The binder covered a patch of an HhH-GPD domain-containing protein where helices met neighbouring loops, a surface with aromatic side chains set among charged and polar ones. Every structure described here was predicted, and every verdict on binding was computed from those models rather than measured.

Target sequence: MSANKKITASDLGLHLTLAQPSEASSEYFKWFLACLLFGKPVQQEVAKRAYFELIHDNITSPEAVLDAGWDKLVEMLDRGHYVRHDFSTATKLLDVSTGIKEEYGSFGQLVEGAGSREELEKRLQSFRGVGPKTVEIFLRDMEPVLGI

Starting minibinder, 85 residues: SLKELRKKLTPADQAVFDKKQAPVEAELKKLAEPVMDLEDAIEEIPDVGSPRFLRLEALADAHKQAHYAVRDPEYAKLEAWQRAQ

The predicted pose of the binder on its target:
């Protein structure tokens, strides 16, 4: 694992700047999901494999995370060998997804309704387990998209 | 799987299943807590691979196995009940 290479949305096959409005919420959430996994002290390849296990099972929205449930999320993380943080990460995914759905309705609305980088940071960090490093990684690729 | 089998039940049987599942899920949640606590503690250890790091990892794994040792037979019982309906 190269410690010098920063993971990007493009590395994961995401096209944030080209996303159509109807697909923007899902594309932004997939990048956020990845950032949650890369925010732990794990090797990039482990986090990348876990990310793709989730995506290949269509866990690409807060609703899909909630529908999958804790056991399924642990299983997907374990398939990627994301095993030392699988329990706590599965819980975090559910808690964050509940918060997004209840407070904003969708991730797209959370992001688009923020109006500034500072407000978006505040919204994202308001969820338990979402720290500054996760948000830093997320905004790095989102700022050009949102013009903020 | 329990989720797939639940979908095949009538709404009345789904309600019965949910009542049977609830205490199992409550116990499993309690058994998962020490795993998550240990995962958090391990994350705070800067010296990866130290004896303390490895001991906490082994403890987390032991608690994980205890969680699965309850989960697997309880889920098997719930699945058997679902198939009998």
């Amino acid at each position: 694992m190269s410690a010098n290479k920063k993971i990007t949305a493009s590395d994961l096959g995401l096209h944030l700047t080209l996303a159509q409005p109807s697909e923007a919420s899902s594309e932004y959430f997939k990048w956020f999901l990845a950032c949650l996994l890369f925010g732990k002290p794990v090797q990039q390849e482990v986090a990348k494999r876990a990310y793709f296990e989730l995506i290949h099972d269509n866990i690409t929205s807060p609703e899909a995370v909630l529908d999958a449930g804790w056991d399924k999320l642990v299983e997907m993380l374990d398939r990627g060998h994301y095993v030392r943080h699988d329990f706590s990460t599965a819980t975090k995914l559910l808690d964050v997804s509940t918060g997004i759905k209840e407070e904003y309705g969708s991730f797209g609305q959370l992001v688009e309704g923020a109006g500034s980088r500072e407000e978006l940071e505040k919204r994202l960090q308001s969820f338990r387990g979402v720290g500054p490093k996760t948000v830093e990684i997320f905004l790095r690729d989102m700022e050009p998209v949102l013009g903020i | 799987s329990l989720k797939e089998l639940r979908k095949k039940l009538t709404p009345a049987d789904q309600a019965v299943f949910d009542k049977k599942q609830a205490p199992v899920e409550a116990e499993l949640k309690k058994l998962a807590e020490p795993v998550m606590d240990l995962e958090d503690a391990i994350e705070e250890i800067p010296d990866v691979g130290s004896p303390r790091f490895l001991r906490l990892e082994a403890l987390a794994d032991a608690h994980k196995q205890a969680h699965y040792a309850v989960r697997d037979p309880e889920y098997a019982k719930l699945e058997a009940w679902q198939r009998a309906q």

On the target, W70, D71, D86, F87 and S88 lay in helices, while K40, P41 and the stretch from V83 to H85 lay in loops. The binder met this surface mainly with its second and third helices. Each candidate carried one mutation and was compared with the working design, meaning the best sequence up to that point.

The first candidate carried H67W, in the binder's third helix, where histidine had rested against target W70 and F87. The predicted binding call was a loss, and the starting sequence remained the working design. Tryptophan touched the same target rings, but the binder's neighbouring Y68 lost its contact with F87. The larger ring may have crowded the packing around it.

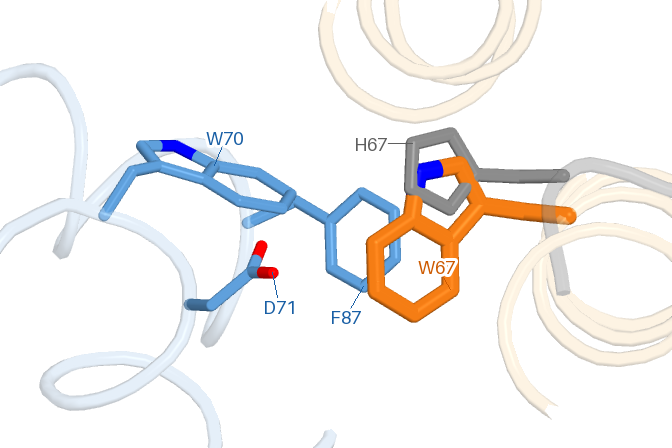
H67W beside target W70, D71 and F87, with the old side chain in gray, the new one in orange and target residues in blue. These views use one predicted model apiece and draw its polar contacts as dashes; the text goes by what most predictions agree on, which may be fewer bonds.

Y68W, one position along, replaced a tyrosine that leaned on target F87. This variant was predicted to engage the target about as strongly as the working design did, and it was not adopted. Tryptophan also lay against F87, which suggested that either ring could supply the contact and that extra bulk added little.

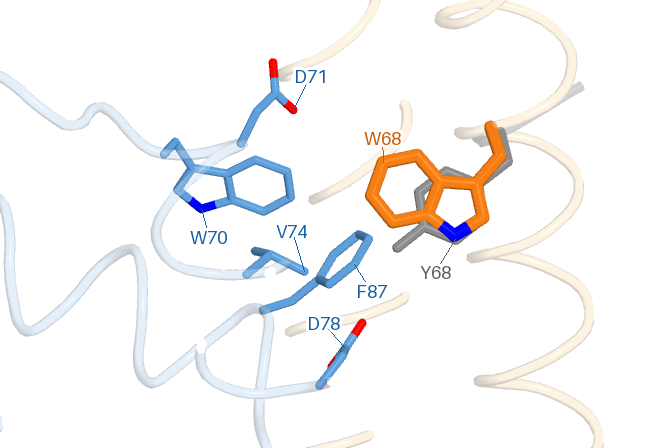
Y68W with target W70, D71, V74, D78 and F87.

In the binder's second helix, A32F replaced an alanine that sat against target W70 and F87. The variant was computed to be a far weaker binder than the working design and was set aside. It could not be placed reliably on the target, so its contacts were unknown. A plausible reading was that the helix passed too close to the target's rings to leave room for a phenyl group.

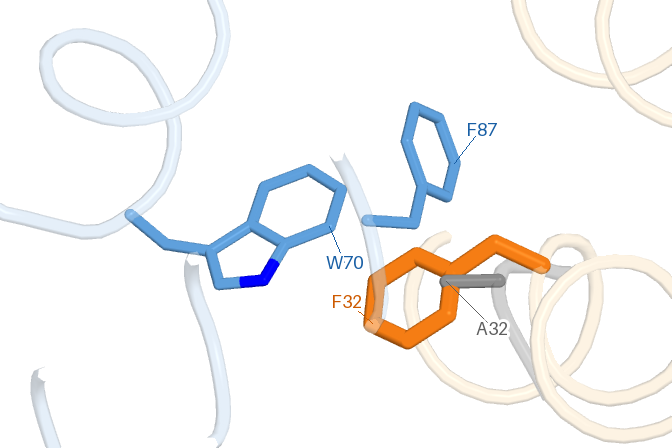
A32F laid onto the earlier design's pose, near target W70 and F87.

H67F returned to the binder histidine that touched target W70 and F87. The predicted call was a gain, and this candidate became the working design. Phenylalanine kept the same partners, so the difference probably lay in the quality of the contact. Less polar than histidine and smaller than tryptophan, it could offer the target a hydrophobic ring without crowding the site.

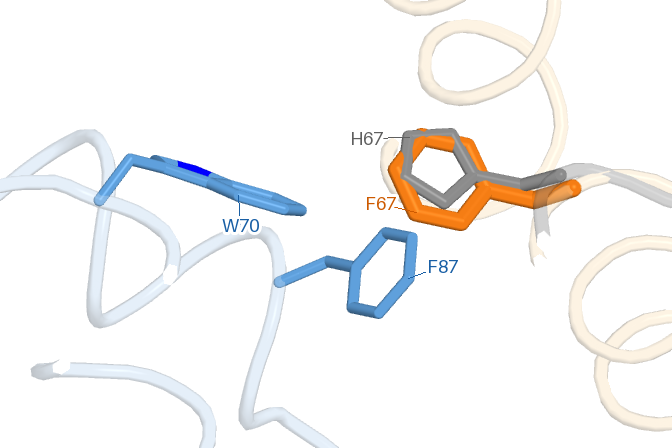
H67F with target W70 and F87.

K64Y altered a third-helix lysine that hydrogen-bonded to the backbone of target V83, formed a salt bridge with D86 and lay along F87. In the prediction, the variant engaged the target far less strongly than the working design did, and lysine was retained. No dependable binding arrangement emerged. Tyrosine lacked the positive charge and flexibility that had presumably let lysine satisfy these neighbours together.

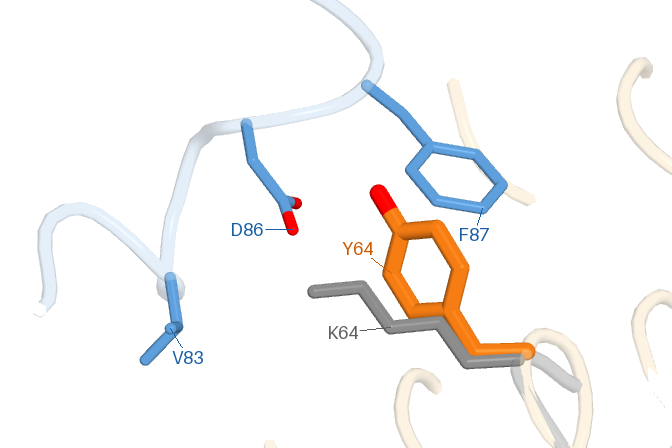
K64Y superimposed on the earlier design's pose, with target V83, D86 and F87.

F67M exchanged the binder's new phenylalanine, seated against target W70 and F87, for methionine. The variant was modelled as a far weaker binder than the working design, so F67 stayed. Methionine still reached those rings, but the binder shifted. Its V35 and M36 left target F87 and its E39 stopped packing against R84, while new contacts appeared, including binder L28 with target W70 and a salt bridge from binder E33 to target R128. A flexible chain apparently could not position the helices as a flat ring had.

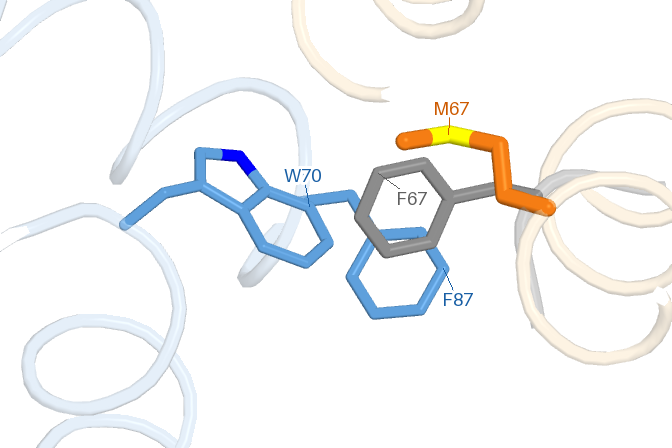
F67M near target W70 and F87, with the old binder laid onto the new pose.

K64V put a short, branched side chain in place of the lysine that contacted target V83, D86 and F87. The computed call was a large loss, leaving the working design unchanged. The model gave no trustworthy placement for the binder. Valine had neither the reach nor the charged tip of lysine, which probably cost it the polar interactions.

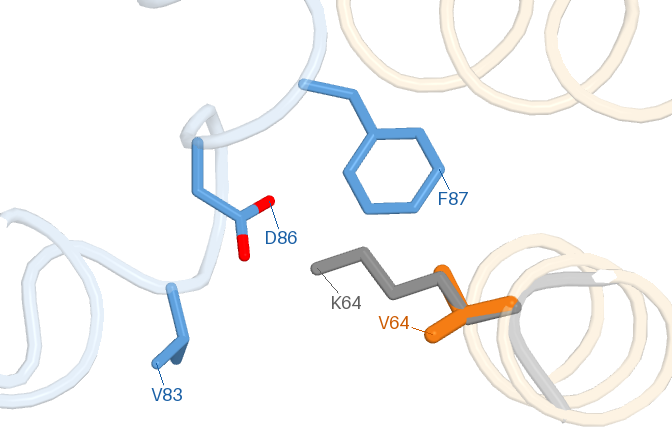
K64V overlaid on the earlier design's pose, beside target V83, D86 and F87.

E39D shortened a glutamate in the second helix. That residue had packed against target R84, H85 and F87 and hydrogen-bonded to the backbone of F87 and S88 and to the S88 side chain, with the like charge of D86 nearby. The variant was expected to engage the target less strongly than the working design did and was dropped. Aspartate touched H85 and hydrogen-bonded to H85 and S88, but the backbone bonds were gone. With the charge unchanged, shorter reach was the likely cause.

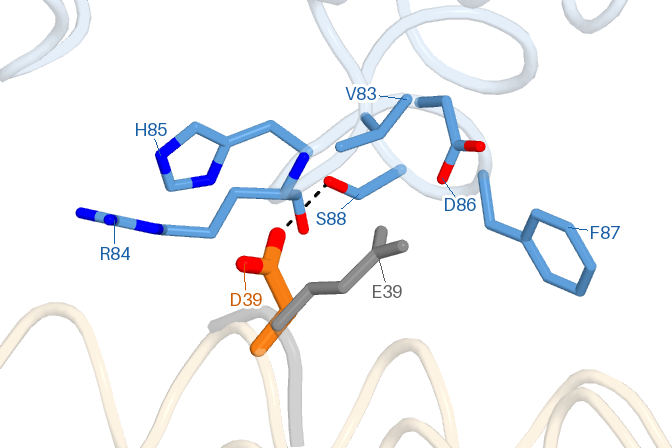
E39D alongside the target segment from V83 to S88.

One helical turn away, E43A trimmed a glutamate that formed a salt bridge with target K40 and touched P41 and H85. The variant was predicted to be a stronger binder than the working design and replaced it, carrying A43 together with F67. Alanine kept only the P41 contact, while binder E39 gained a backbone hydrogen bond with target H85. The smaller residue may have let the helix settle against the loop, outweighing a salt bridge whose charges water could also satisfy.

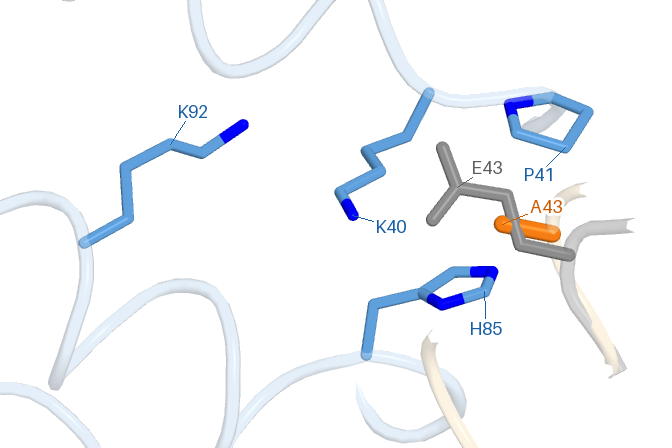
E43A with target K40, P41, H85 and K92.

E39G removed the side chain that lay along target R84 to S88 and bonded to that segment's backbone. The predicted binding call was a loss, and the mutation was not kept. Glycine only grazed target R84 and H85. The missing hydrogen bonds and packing probably explained the result, perhaps compounded by glycine's tendency to destabilize helices.

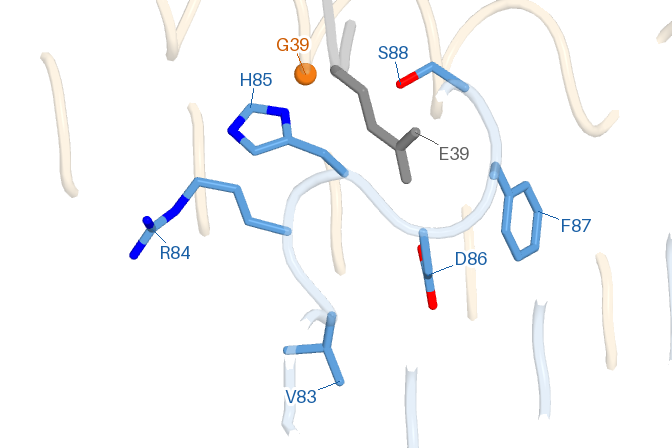
E39G with target V83, R84, H85, D86, F87 and S88.

E39L placed a hydrophobic residue where the same glutamate had hydrogen-bonded to target F87 and S88. As modelled, this variant engaged the target far less strongly than the working design did, and it was discarded. Its position on the target could not be established. Leucine may have covered polar backbone groups without offering them a partner, a penalty that glycine would have avoided.

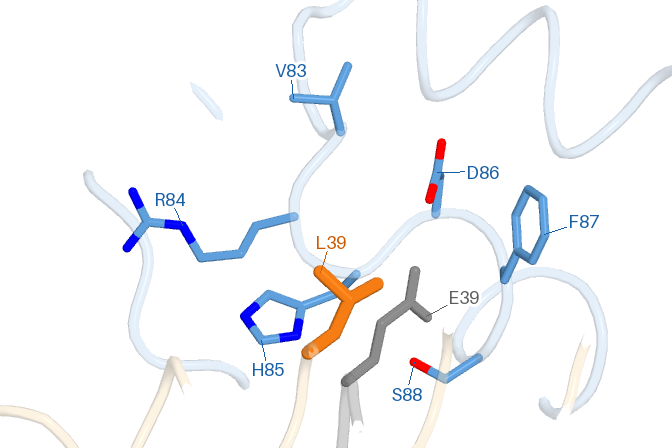
E39L shown with target residues V83 through S88.

K64M substituted methionine for the lysine that bonded to target V83 and D86 and rested on F87. The variant was computed to be a far weaker binder than the working design, which kept its lysine. No reliable complex was obtained. Because methionine approximated lysine's shape but lacked its amino group, this result, together with those for tyrosine and valine, pointed to the charged tip as the important feature.

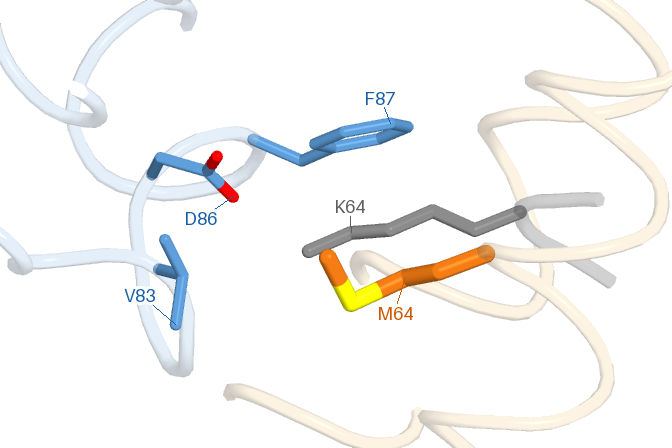
K64M with target V83, D86 and F87.

E39R reversed the charge of the glutamate that sat near target D86 and bonded to F87 and S88. The modelled call was a large loss, and the working design stood. Arginine touched target R84 and hydrogen-bonded to its backbone, but this brought positive charges together. The bonds to F87 and S88 disappeared, as did the contact between binder F53 and target R84. Excess length and repulsion probably both contributed.

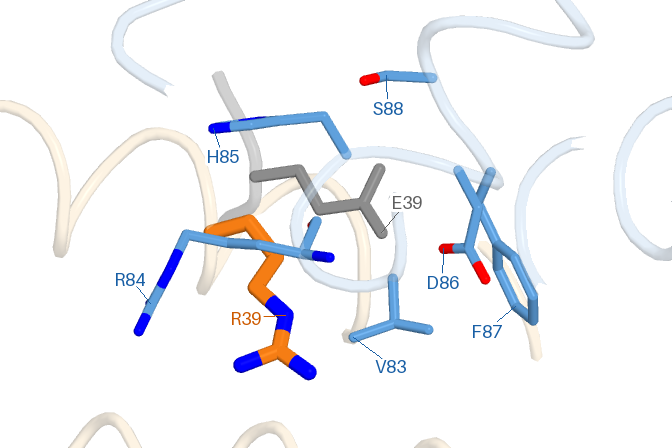
E39R beside the target stretch from V83 to S88.

E39Q changed the same glutamate, with its bonds to target F87 and S88 and its proximity to D86, into an amide. The variant was predicted to engage the target more strongly than the working design did, so Q39 was carried forward with A43 and F67. Glutamine preserved the bonds to the F87 and S88 backbone and added others to the R84 backbone and to D86. Binder D40 also gained a hydrogen bond to target S88. Having glutamate's reach but able to donate as well as accept hydrogen bonds, glutamine seemed to turn a repulsive neighbour into a partner.

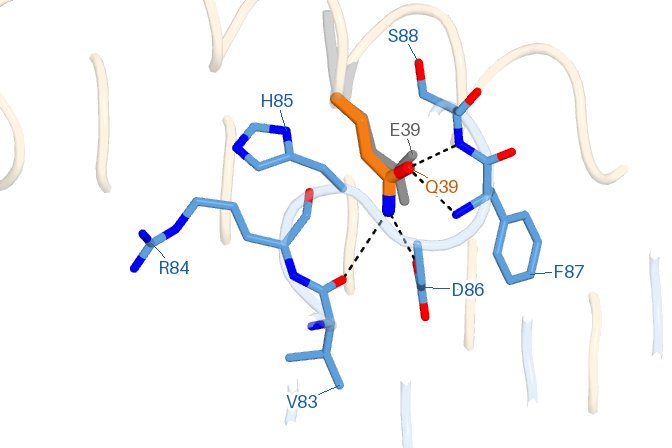
E39Q with target V83, R84, H85, D86, F87 and S88.

A32L enlarged the second-helix alanine, which at this stage touched target F87. The variant was expected to be a weaker binder than the working design and was not retained. Leucine reached both W70 and F87 on the target, but binder Y75 no longer packed against target D71, and binder E25 moved away from that residue's like charge. As with phenylalanine here, added bulk may have hindered the close approach of the helix.

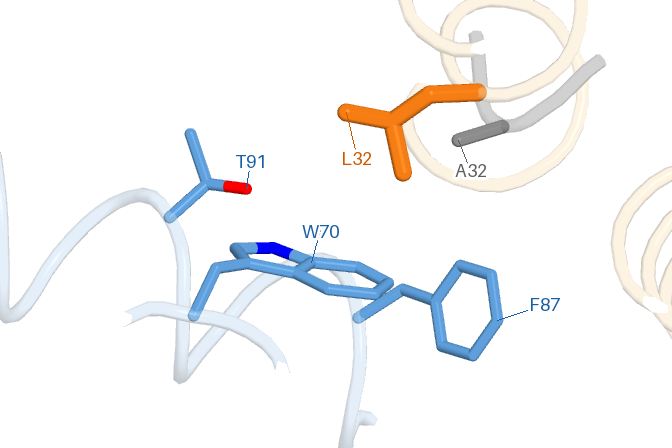
A32L near target W70, F87 and T91.

I42N, also in the second helix, replaced an isoleucine that rested on target R84. The predicted call was a large loss, and isoleucine stayed. Asparagine made only glancing contact with target P41, and the binder moved. Binder F53 met target P41 and binder E57 packed against R84, while Q39 lost its packing on target F87 and D40 its bond to S88. Isoleucine had probably steadied the binder against the hydrocarbon portion of the arginine.

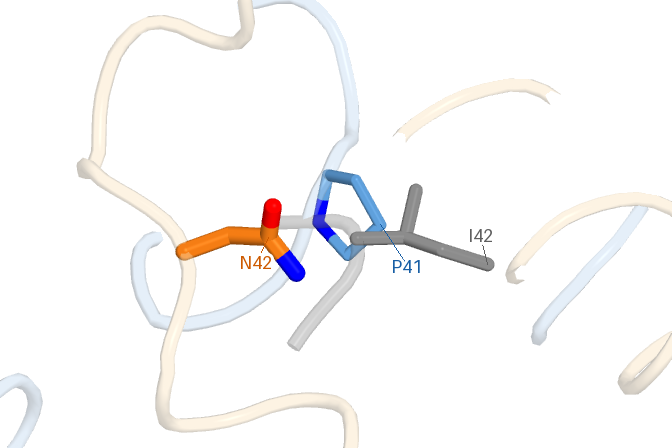
I42N and target P41, with the old binder laid onto the new pose.

F53E introduced an acid in the third helix, where phenylalanine had lain against target R84. The variant was computed to engage the target about as strongly as the working design did, so F53 remained. Glutamate formed a salt bridge with R84, and binder E57 gained packing against that arginine while binder I42 lost it. The new charge pairing appeared roughly to balance the hydrophobic contact given up.

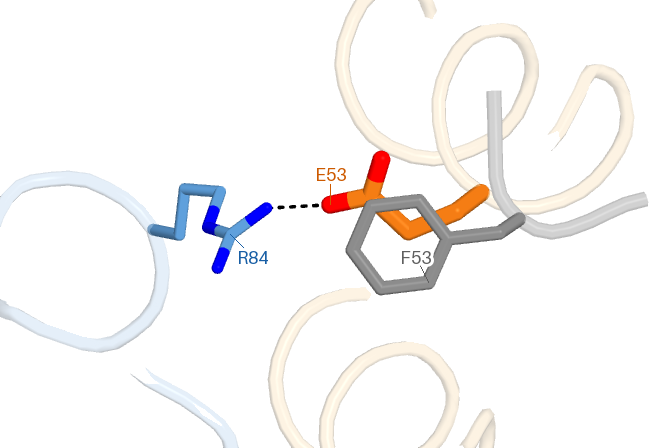
F53E with target R84.

Q39N shortened the binder glutamine that hydrogen-bonded to target D86 and to the backbone of R84, F87 and S88. The variant was predicted to be a weaker binder than the working design and was set aside. Asparagine held on only to R84, through packing and a backbone bond. Binder M36 also lost contact with target T91, and binder D40 its bond to S88. As with aspartate, the side chain seemed too short to span the site.

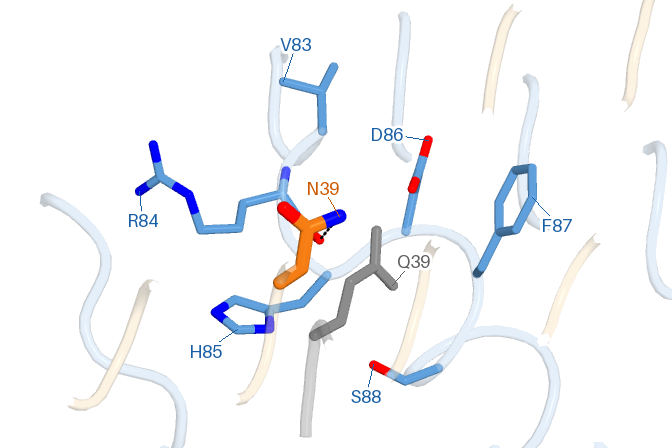
Q39N alongside target residues V83 through S88.

The best design overall combined E39Q, E43A and H67F. It ranked far above the starting sequence in predicted binding, and its interface was modelled with confidence.

Final sequence: SLKELRKKLTPADQAVFDKKQAPVEAELKKLAEPVMDLQDAIAEIPDVGSPRFLRLEALADAHKQAFYAVRDPEYAKLEAWQRAQ

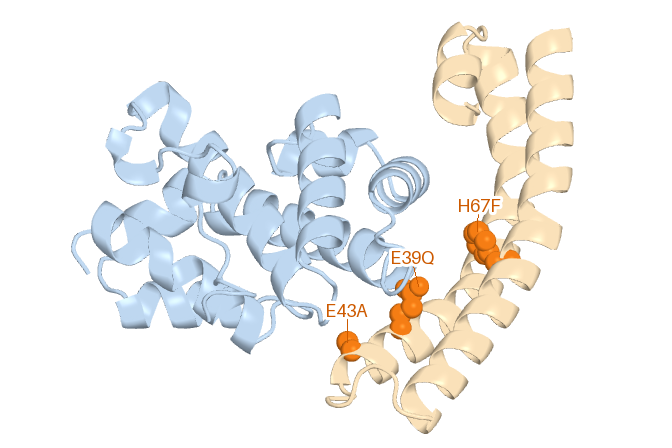
The whole final complex, with the target in pale blue, the binder in pale orange and the side chains that differ from the start as orange spheres.

Taken together, the predictions favored a binder that surrounded target F87 with close-fitting, largely nonpolar side chains and satisfied the polar groups beside it. Binder A32, V35, M36, F67 and Y68 supplied the packing. Position 67, which also met target W70, did best with phenylalanine, ahead of histidine, tryptophan and methionine. Position 32 favored alanine over bulkier residues, whereas position 68 accepted tyrosine or tryptophan.

Along target V83 to S88, the models favored lysine at binder position 64, paired with target D86, and glutamine at position 39, long enough to bond across the backbone without bringing a like charge. Target R84 was best met by keeping isoleucine at binder position 42, with either phenylalanine or glutamate at 53, and alanine at 43 was preferred even at the cost of a salt bridge. The changes to avoid, by these predictions, were added bulk at 32, an oversized ring or flexible chain at 67, an uncharged residue at 64, a small polar one at 42, and a shortened, hydrophobic or positively charged side chain at 39.